How can an antibody grip a helical surface where leucines and isoleucine lie among arginines, glutamates and glutamines? It must cover the greasy patches while offering partners to the polar groups it buries. The target here is a DUF664 domain-containing protein from a Gammaproteobacteria bacterium.

Target: MSAPPDDLLDQLLDLVDRLRRESADYLANPGDQQLWYNRGYANGMVLALRHLQQHDRLGDRLPDEPGAVDGHVSMPWGKAYRHGETVGRRETFEITGSKSS

Starting antibody Fv: VH: EVQLQESGPSLVKPSQTLSLTCSVTGDSIDDDSWSWIRKFPGNKLEYMGYINPYGNTHYHPSLKSRISITRDTSKNQHYLQLSSVTTEDTATYYCANYNFDYWGEGTLVTVSA VL: DIVLTQSPATLSVTPGDSVSLSCRASQSFLLFGHWYQQKSHESPRLLIKYWRIRQSGIPSRFSGSGSGTDFTLSINSVETEDFGMYFCQQRRVRLLTFGGGTKLEIK

A model of the two together, with the target as the first chain:
């Protein structure tokens, strides 16, 4: 499995950091679908990068807690989080030239 | 093979609601997000919005007060409604999947008195 | 909102010429940019994903490059079937924007 270029990884990690900063309070803002989507998207990126063995580059960027959104899964914002997560994972695999495992 | 086909009226009067249907064959609309895009007479493209596999929508901010995207999974169709149209809404309307790998043929809608 | 400015608006060339089409973004860090071709009376066709990844079935004369705010679609040795409109597009998460387009036409 070839490693992604360093400048691409830097840009991906910058995006993760920005999305997480902008959505840090998503749990306190039920009903804000964009905020929840952005948070999920960042989590999907982290999950994809972990699959790509980029643990050193990720550092302390951990996935969101597994149960963090469980109480919201039927609500529009919970669905937005899951959609964002699916897209963030898929697009991270695509942009790095990798196939999901 | 996935195919998309737009249908609806080609002429709409100002202040009416524009309603279009996108029929999808060759895949289930449950498995993707589905988008509407329009092309104005000056060759400008505008992304209008999408509906995701869970039924949630996201709209371009400039259209948010006038747009509705819905779906009927039993008919494998998704729909665009744009209310209070003006002549500025004259465009060719396309449906597409989320990644824009598949586009419909497009349908020209003219808004004219 | 991110604005994508394409230049030139029209590019007149002879088949065999090599050309570059520009897309400039109002903000940097645009990983999720794409190039589309649209010929007369056809739907848009995706050429390049993520500014540089050529899609299956797209001729190798097409390539994408750029970083920061400046992105380029290059066509090495234009063929007669390449004439038409070219659009850049970006997707910043759920916010999508198209550029104004560049018309590639025969001189």
């Amino acid at each position: 499995m070839s490693a992604p270029p360093d400048d691409l990884l830097d840009q991906l990690l910058d995006l993760v950091d920005r999305l997480r900063r902008e959505s840090a309070d998503y749990l306190a803002n039920p009903g804000d679908q964009q905020l929840w989507y952005n948070r999920g998207y960042a989590n999907g990126m982290v999950l994809a990068l972990r699959h790509l063995q980029q643990h050193d580059r990720l550092g302390d960027r951990l996935p969101d807690e597994p149960g963090a959104v469980d109480g919201h899964v039927s609500m529009p914002w919970g669905k937005a989080y899951r959609h964002g997560e699916t897209v963030g994972r898929r697009e991270t695999f695509e942009i790095t030239g990798s196939k999901s495992s | 093979e996935v195919q998309l086909q737009e249908s609806g009226p080609s002429l709409v009067k100002p202040s009416q609601t524009l309603s279009l249907t996108c029929s999808v064959t060759g895949d289930s609309i449950d498995d993707d997000s589905w988008s509407w895009i329009r092309k104005f007479p000056g060759n400008k493209l505008e992304y209008m919005g999408y509906i995701n596999p869970y039924g949630n929508t996201h709209y371009h901010p400039s259209l948010k007060s006038r747009i509705s995207i819905t779906r009927d999974t039993s008919k494998n169709q998704h729909y665009l409604q744009l209310s209070s149209v003006t002549t500025e809404d004259t465009a060719t309307y396309y449906c597409a999947n989320y990644n824009f790998d598949y586009w419909g043929e497009g349908t020209l809608v003219t808004v004219s008195a | 909102d991110i604005v994508l400015t394409q230049s030139p608006a029209t590019l007149s060339v002879t088949p065999g010429d090599s050309v570059s089409l520009s897309c400039r973004a109002s903000q940097s860090f645009l990983l999720f940019g794409h190039w589309y071709q649209q010929k007369s009376h056809e739907s848009p066709r995706l050429l390049i994903k993520y500014w540089r990844i050529r899609q299956s079935g797209i001729p190798s004369r097409f390539s994408g490059s750029g970083s920061g705010t400046d992105f380029t679609l290059s066509i090495n040795s234009v063929e007669t079937e390449d004439f038409g409109m070219y659009f850049c597009q970006q997707r910043r998460v759920r916010l999508l924007t198209f550029g104004g387009g560049t018309k590639l036409e025969i001189k």

Every structure and binding outcome here is predicted; none is measured. H: and L: mark the antibody's heavy and light chains, each numbered sequentially, and unprefixed residues belong to the target. Each variant is compared with the parent, the best design so far, which changes only where stated.

## Variant 1

What follows from changing H:threonine 57 to asparagine, H:tyrosine 98 to leucine, L:lysine 49 to valine and L:isoleucine 53 to valine? H:Thr57 has no steady contact, H:Tyr98 rests on Val87, L:Lys49 forms a salt bridge with Glu94, and L:Ile53 touches Ile95.

Result: This is a far poorer predicted binder, with no reliable docked structure. Removing a salt bridge while shrinking hydrophobic side chains may be responsible.

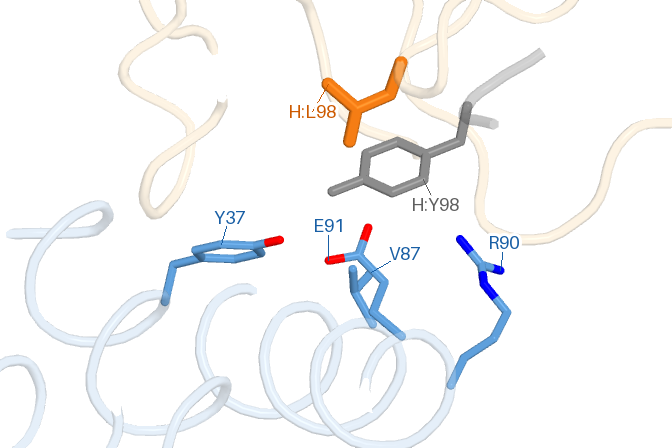
H:tyrosine 98 to leucine near Val87 and Arg90, with the old side chain gray, the new one orange and target residues blue. The close-ups each come from a single predicted structure, whose polar contacts are dashed; the description keeps to bonds found in a majority of the models.

## Variant 2

H:Asn52 hydrogen-bonds to His83, and L:Arg94 lies against Gln34 and Tyr37. What about H:asparagine 52 to aspartate with L:arginine 94 to methionine?

Result: A better predicted binder emerges and becomes the parent. H:Asp52 still touches His83, whose hydrogen bond passes to H:Tyr50. L:Met94 adds Gln33 and a backbone hydrogen bond to Gln34; a neutral chain may suit this uncharged patch.

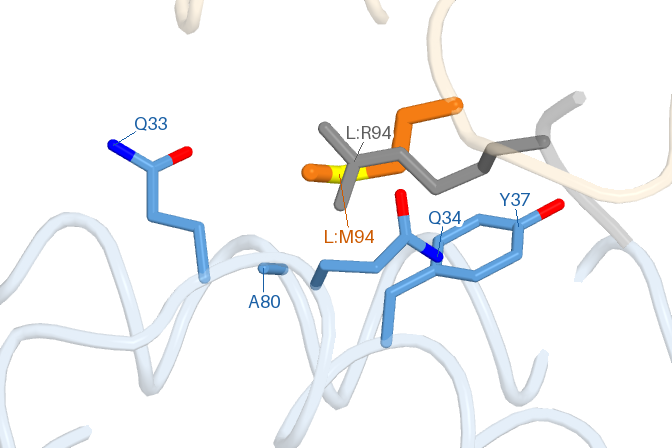
L:arginine 94 to methionine beside Gln33, Gln34 and Tyr37.

## Variant 3

L:Val93 touches Gln34, and L:Met94 spans Gln33, Gln34 and Tyr37. How do L:valine 93 to glycine and L:methionine 94 to asparagine fare?

Result: The pair gives a poorer predicted binder. L:Gly93 only grazes Tyr37. L:Asn94 hydrogen-bonds to Gln34 and touches Tyr37, but probably cannot replace methionine's broader packing.

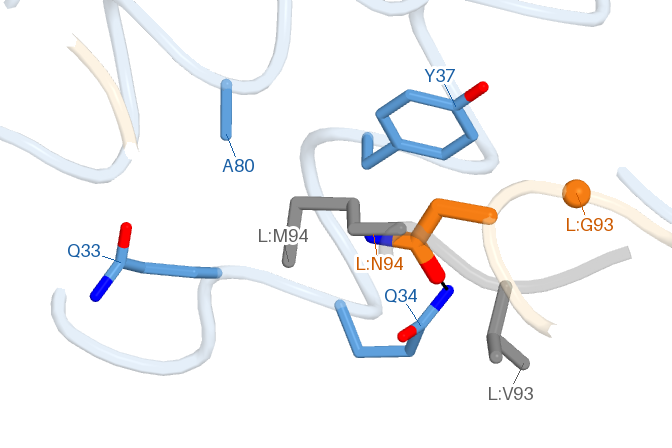
L:valine 93 to glycine and L:methionine 94 to asparagine near Gln34 and Tyr37.

## Variant 4

What happens with H:tyrosine 98 to phenylalanine, H:asparagine 99 to aspartate, L:phenylalanine 32 to leucine and L:arginine 92 to tyrosine? H:Tyr98 touches Val87, H:Asn99 hydrogen-bonds to Glu94, and L:Phe32 covers Leu15 and Tyr41. L:Arg92 pairs with Glu22 but sits near like-charged Arg18.

Result: The variant is a better predicted binder and the new parent. L:Tyr92 lies across Leu15, Arg18 and Leu19 and hydrogen-bonds to Arg18 and Glu22, plausibly relieving repulsion. H:Asp99 bridges to Arg90, despite nearby Glu91 and Glu94. H:Phe98 keeps Val87, and L:Leu32 keeps Leu15. No single replacement can take the credit.

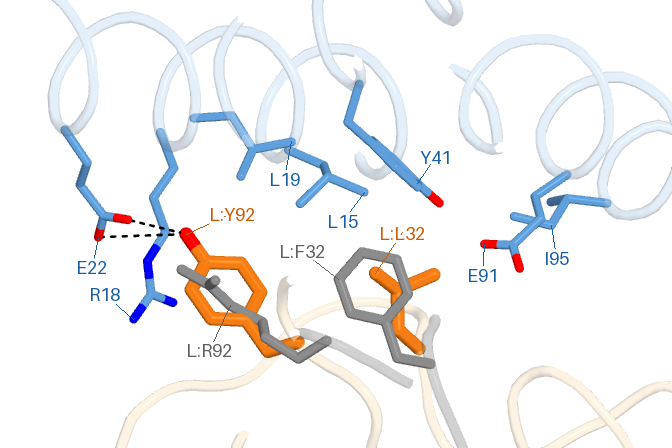
L:arginine 92 to tyrosine and L:phenylalanine 32 to leucine around Leu15, Arg18 and Glu22.

## Variant 5

H:Tyr50 touches His83; H:Tyr54 covers Lys79, Arg82 and His83; L:Tyr50 contacts Glu91, Glu94 and Ile95; L:Tyr92 spans Leu15 to Glu22. What comes of H:tyrosine 50 to valine, H:tyrosine 54 to arginine, L:tyrosine 50 to histidine and L:tyrosine 92 to serine?

Result: Together they make a poorer predicted binder. H:Val50 and L:Ser92 lose steady contact, H:Arg54 lies against positive Lys79 and Arg82, and L:His50 retains the Glu94 hydrogen bond. Lost aromatic surface is a likely cost.

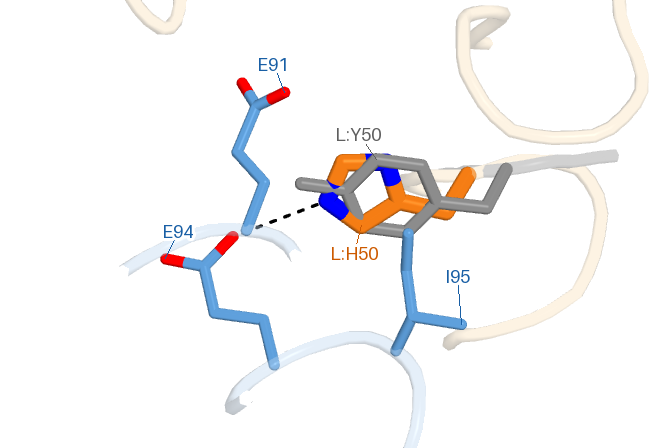
L:tyrosine 50 to histidine beside Glu91, Glu94 and Ile95.

## Variant 6

What of H:asparagine 56 to histidine, L:serine 28 to proline, L:leucine 31 to phenylalanine and L:leucine 32 to methionine? H:Asn56 hydrogen-bonds to Gln33 and the Pro76 backbone, and L:Ser28's backbone bonds to Arg18. L:Leu31 nestles among Leu8, Gln11, Leu12 and Ile95, while L:Leu32 touches Leu15.

Result: The predicted binder is much poorer. H:His56 packs without hydrogen bonding, while L:Pro28 keeps its bond. L:Phe31 trades Leu8 for Leu15, and L:Met32 shifts to Tyr41, suggesting a disturbed hydrophobic fit.

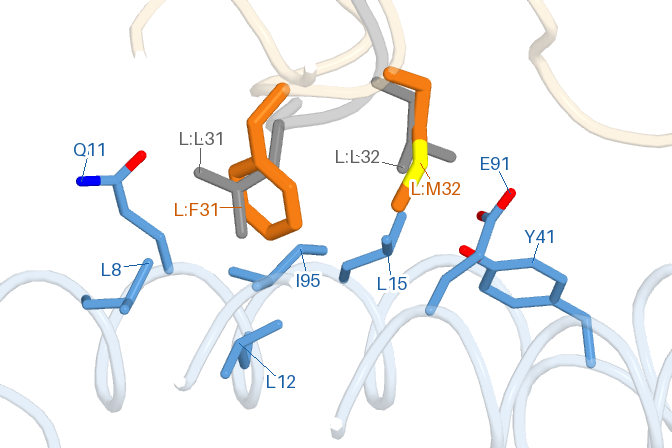
L:leucine 31 to phenylalanine and L:leucine 32 to methionine near Leu8, Leu15 and Tyr41.

## Variant 7

H:His58 brushes Gln33 and His83, and L:Leu30 touches Leu15. How do H:histidine 58 to tyrosine and L:leucine 30 to glycine compare?

Result: Predicted binding is about the same. H:Tyr58 settles on His83 while L:Gly30 loses contact, so gain and loss may cancel.

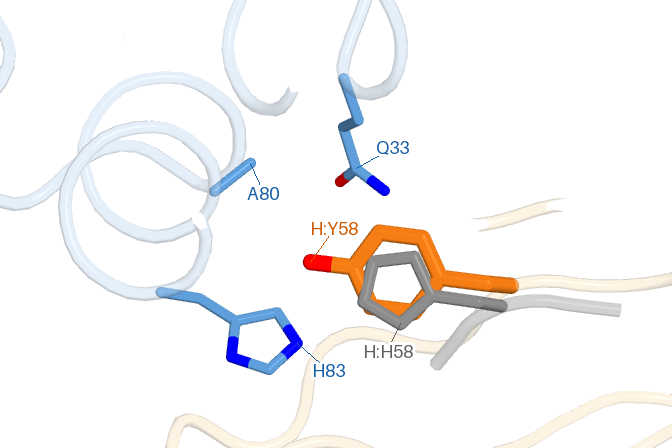
H:histidine 58 to tyrosine near Gln33 and His83.

## Variant 8

H:Asp52 touches His83, which H:His58 skims along with Gln33. What do H:aspartate 52 to tyrosine and H:histidine 58 to phenylalanine do?

Result: They yield a better predicted binder, the next parent. H:Tyr52 reaches Lys79, Ala80 and His83 and hydrogen-bonds to Gln33, against which H:Phe58 rests. The rings probably fill space between these helices.

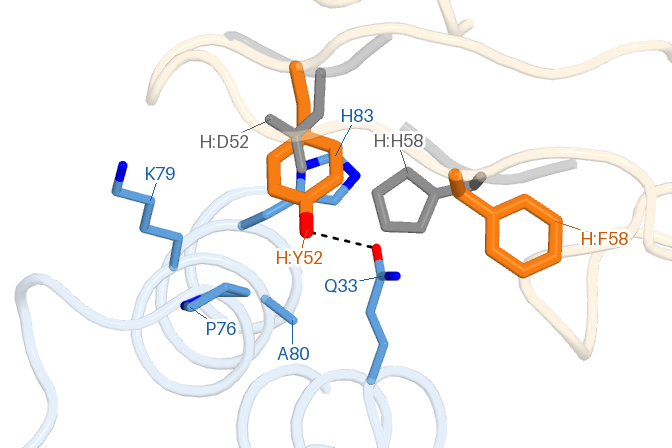
H:aspartate 52 to tyrosine and H:histidine 58 to phenylalanine around Gln33, Lys79 and His83.

## Variant 9

H:Asn56 hydrogen-bonds to the Pro76 backbone and touches Lys79; L:Val93 touches Gln34. What about H:asparagine 56 to aspartate with L:valine 93 to glycine?

Result: This is an equivalent predicted binder. H:Asp56 exchanges its hydrogen bond for a salt bridge with Lys79, perhaps an even trade. L:Gly93 makes only glancing contacts.

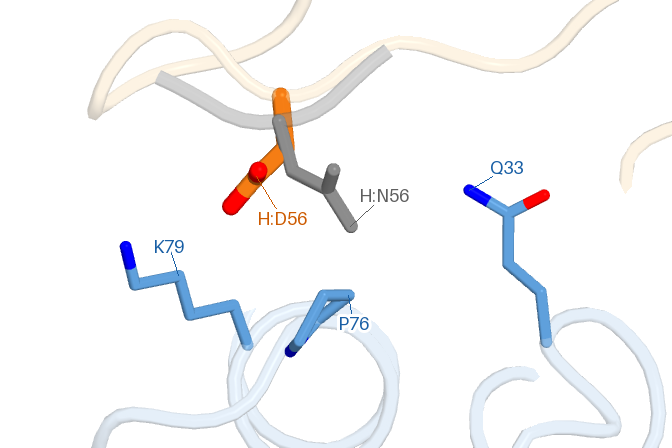
H:asparagine 56 to aspartate near Pro76 and Lys79.

## Variant 10

Neither L:Trp51 nor L:Leu96 steadily touches the target. What follows from L:tryptophan 51 to alanine and L:leucine 96 to tyrosine?

Result: A poorer predicted binder results. L:Ala51 stays clear and L:Tyr96 grazes Tyr37, which explains little. L:Leu31 loses Leu8 and Leu12, and L:Leu32 loses Tyr41, hinting at an indirect effect on loop shape.

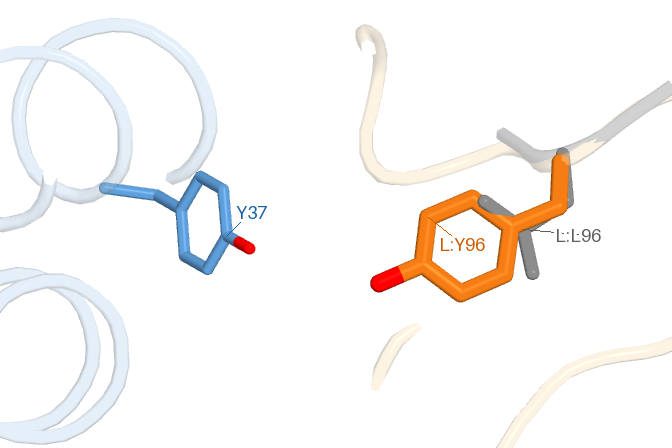
L:leucine 96 to tyrosine near Tyr37.

## Variant 11

H:Pro53 brushes His83, while H:Asn56 contacts Pro76 and Lys79. How do H:proline 53 to glutamate and H:asparagine 56 to aspartate fare?

Result: The predicted binder is neither better nor poorer. H:Glu53 hydrogen-bonds to His83 and H:Asp56 pairs with Lys79, but H:Phe98 leaves His83. The new polar contacts may only repay what is lost.

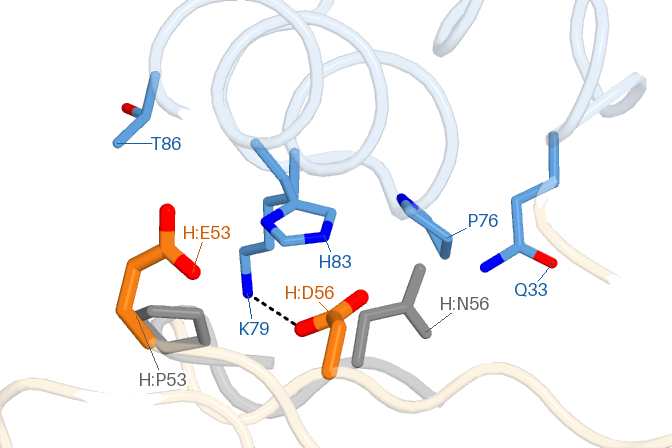
H:proline 53 to glutamate and H:asparagine 56 to aspartate near His83 and Lys79.

## Variant 12

What happens with H:serine 33 to arginine, H:phenylalanine 98 to tyrosine, L:leucine 30 to tyrosine and L:leucine 31 to phenylalanine? H:Ser33 skims His83, H:Phe98 covers His83 and Val87, L:Leu30 touches Asp14 and Leu15, and L:Leu31 contacts Leu8, Gln11, Leu12 and Ile95.

Result: The combination is a poorer predicted binder, although H:Arg33 hydrogen-bonds to His83 and L:Tyr30 to Asp14. H:Tyr98 trades His83 for Arg90. Likely costs are H:Arg33 approaching positive Arg90 and L:Phe31 again losing Leu8.

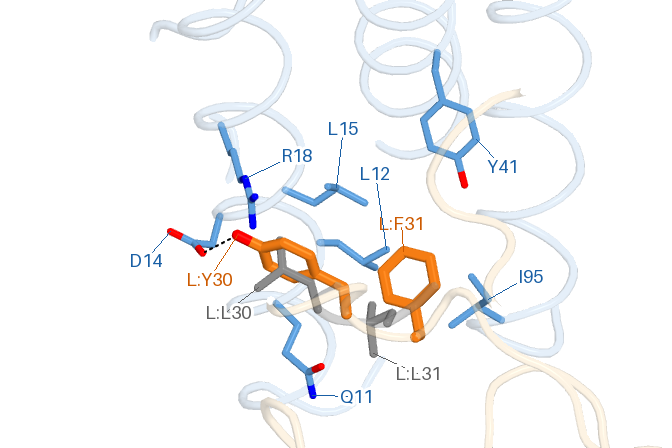
L:leucine 30 to tyrosine and L:leucine 31 to phenylalanine near Leu12, Asp14 and Leu15.

## Variant 13

L:Leu30 rests on Asp14 and Leu15, and L:Val93 on Gln34. What comes of L:leucine 30 to serine and L:valine 93 to glycine?

Result: Predicted binding hardly moves. L:Ser30 hydrogen-bonds to Gln11, L:Gly93 makes little contact, and L:Phe29 gains Arg18, possibly offsetting lost packing.

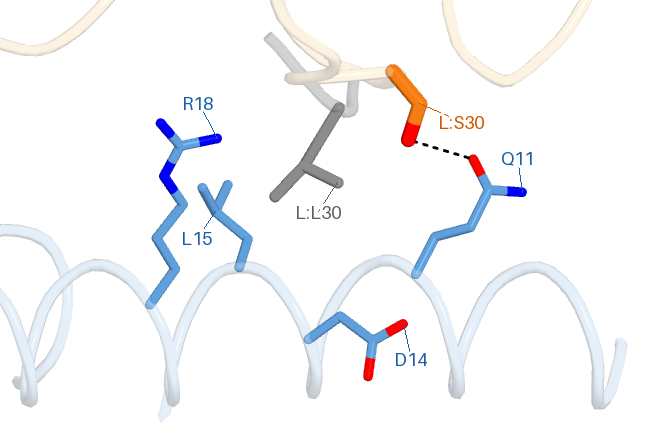
L:leucine 30 to serine near Gln11, Asp14 and Leu15.

## Variant 14

H:Asn56 meets Pro76 and Lys79, and L:Val93 meets Gln34. What about H:asparagine 56 to serine with L:valine 93 to glycine?

Result: It is a comparable predicted binder, though both new residues barely reach the target. Neither original side chain seems essential, which suggests that L:Asn94 was the liability in variant 3.

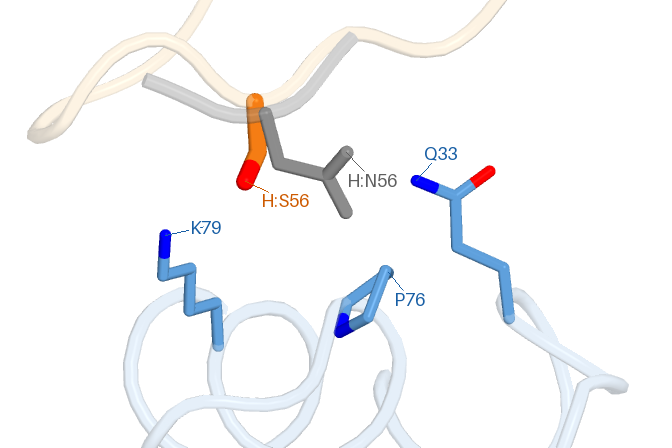
H:asparagine 56 to serine near Pro76 and Lys79.

## Variant 15

What follows from H:phenylalanine 98 to lysine, L:serine 28 to isoleucine, L:tyrosine 50 to tryptophan and L:arginine 52 to proline? H:Phe98 covers His83 and Val87, L:Ser28's backbone bonds to Arg18, L:Tyr50 hydrogen-bonds to Glu94, and L:Arg52 brushes Leu8 and Gln11.

Result: These give a far poorer predicted binder. H:Lys98 abandons Val87 and lies against like-charged Arg90, L:Ile28 and L:Trp50 lose the hydrogen bonds, and L:Pro52 has no steady contact. Any of these could contribute.

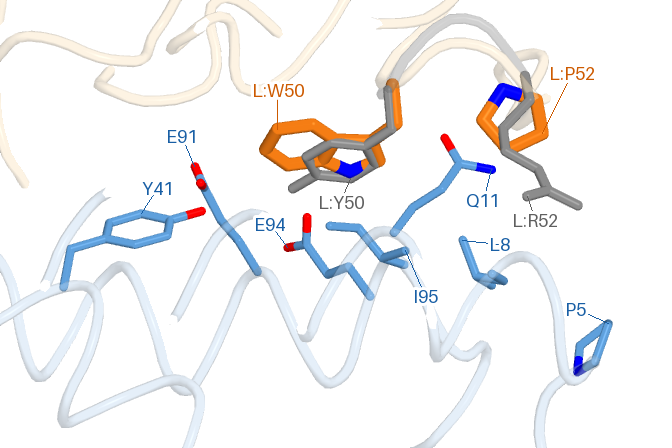
L:tyrosine 50 to tryptophan and L:arginine 52 to proline near Leu8, Glu94 and Ile95.

## Variant 16

H:Tyr54 covers Lys79 and Arg82; L:Tyr50 lies on Glu91, Glu94 and Ile95, hydrogen-bonding to Glu94. How do H:tyrosine 54 to threonine and L:tyrosine 50 to leucine fare?

Result: The variant is a much poorer predicted binder. H:Thr54 keeps only Lys79, and L:Leu50 retains Glu91 and Ile95 but loses Glu94. Both the lost ring contact and the missing hydrogen bond may matter.

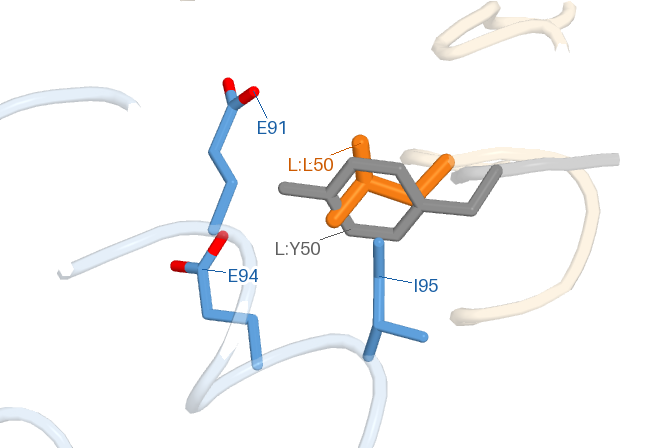
L:tyrosine 50 to leucine beside Glu91, Glu94 and Ile95.

## What the target wants

Variant 8, which inherits the replacements of variants 2 and 4 apart from H:Asp52, is the best design and a far better predicted binder than the start.

Final design: VH: EVQLQESGPSLVKPSQTLSLTCSVTGDSIDDDSWSWIRKFPGNKLEYMGYIYPYGNTFYHPSLKSRISITRDTSKNQHYLQLSSVTTEDTATYYCANFDFDYWGEGTLVTVSA VL: DIVLTQSPATLSVTPGDSVSLSCRASQSFLLLGHWYQQKSHESPRLLIKYWRIRQSGIPSRFSGSGSGTDFTLSINSVETEDFGMYFCQQRYVMLLTFGGGTKLEIK

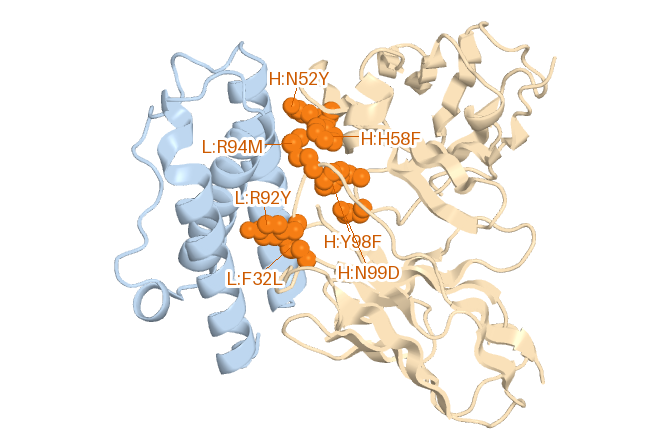
The final complex, with the target pale blue, the binder pale orange and side chains differing from the start as orange spheres.

Because replacements came in groups, individual roles remain inferences. The predictions favor tyrosines where packing and hydrogen bonding are both available: L:50 at Glu94, L:92 at Arg18 and Glu22, and H:50 and H:52 around His83 and Gln33. They also favor rings at H:54, H:58 and H:98, leucines at L:31 and L:32 against the hydrophobic patch, and methionine at L:94 beside Gln34 and Tyr37. The best design pairs H:Asp99 with Arg90 and L:Lys49 with Glu94.

H:56, L:30 and L:93 appear to tolerate smaller residues. The predictions disfavor positive charge near Arg90, phenylalanine at L:31 and losing L:Tyr50's bond to Glu94, and they counsel care with residues that may support the loops without touching the target.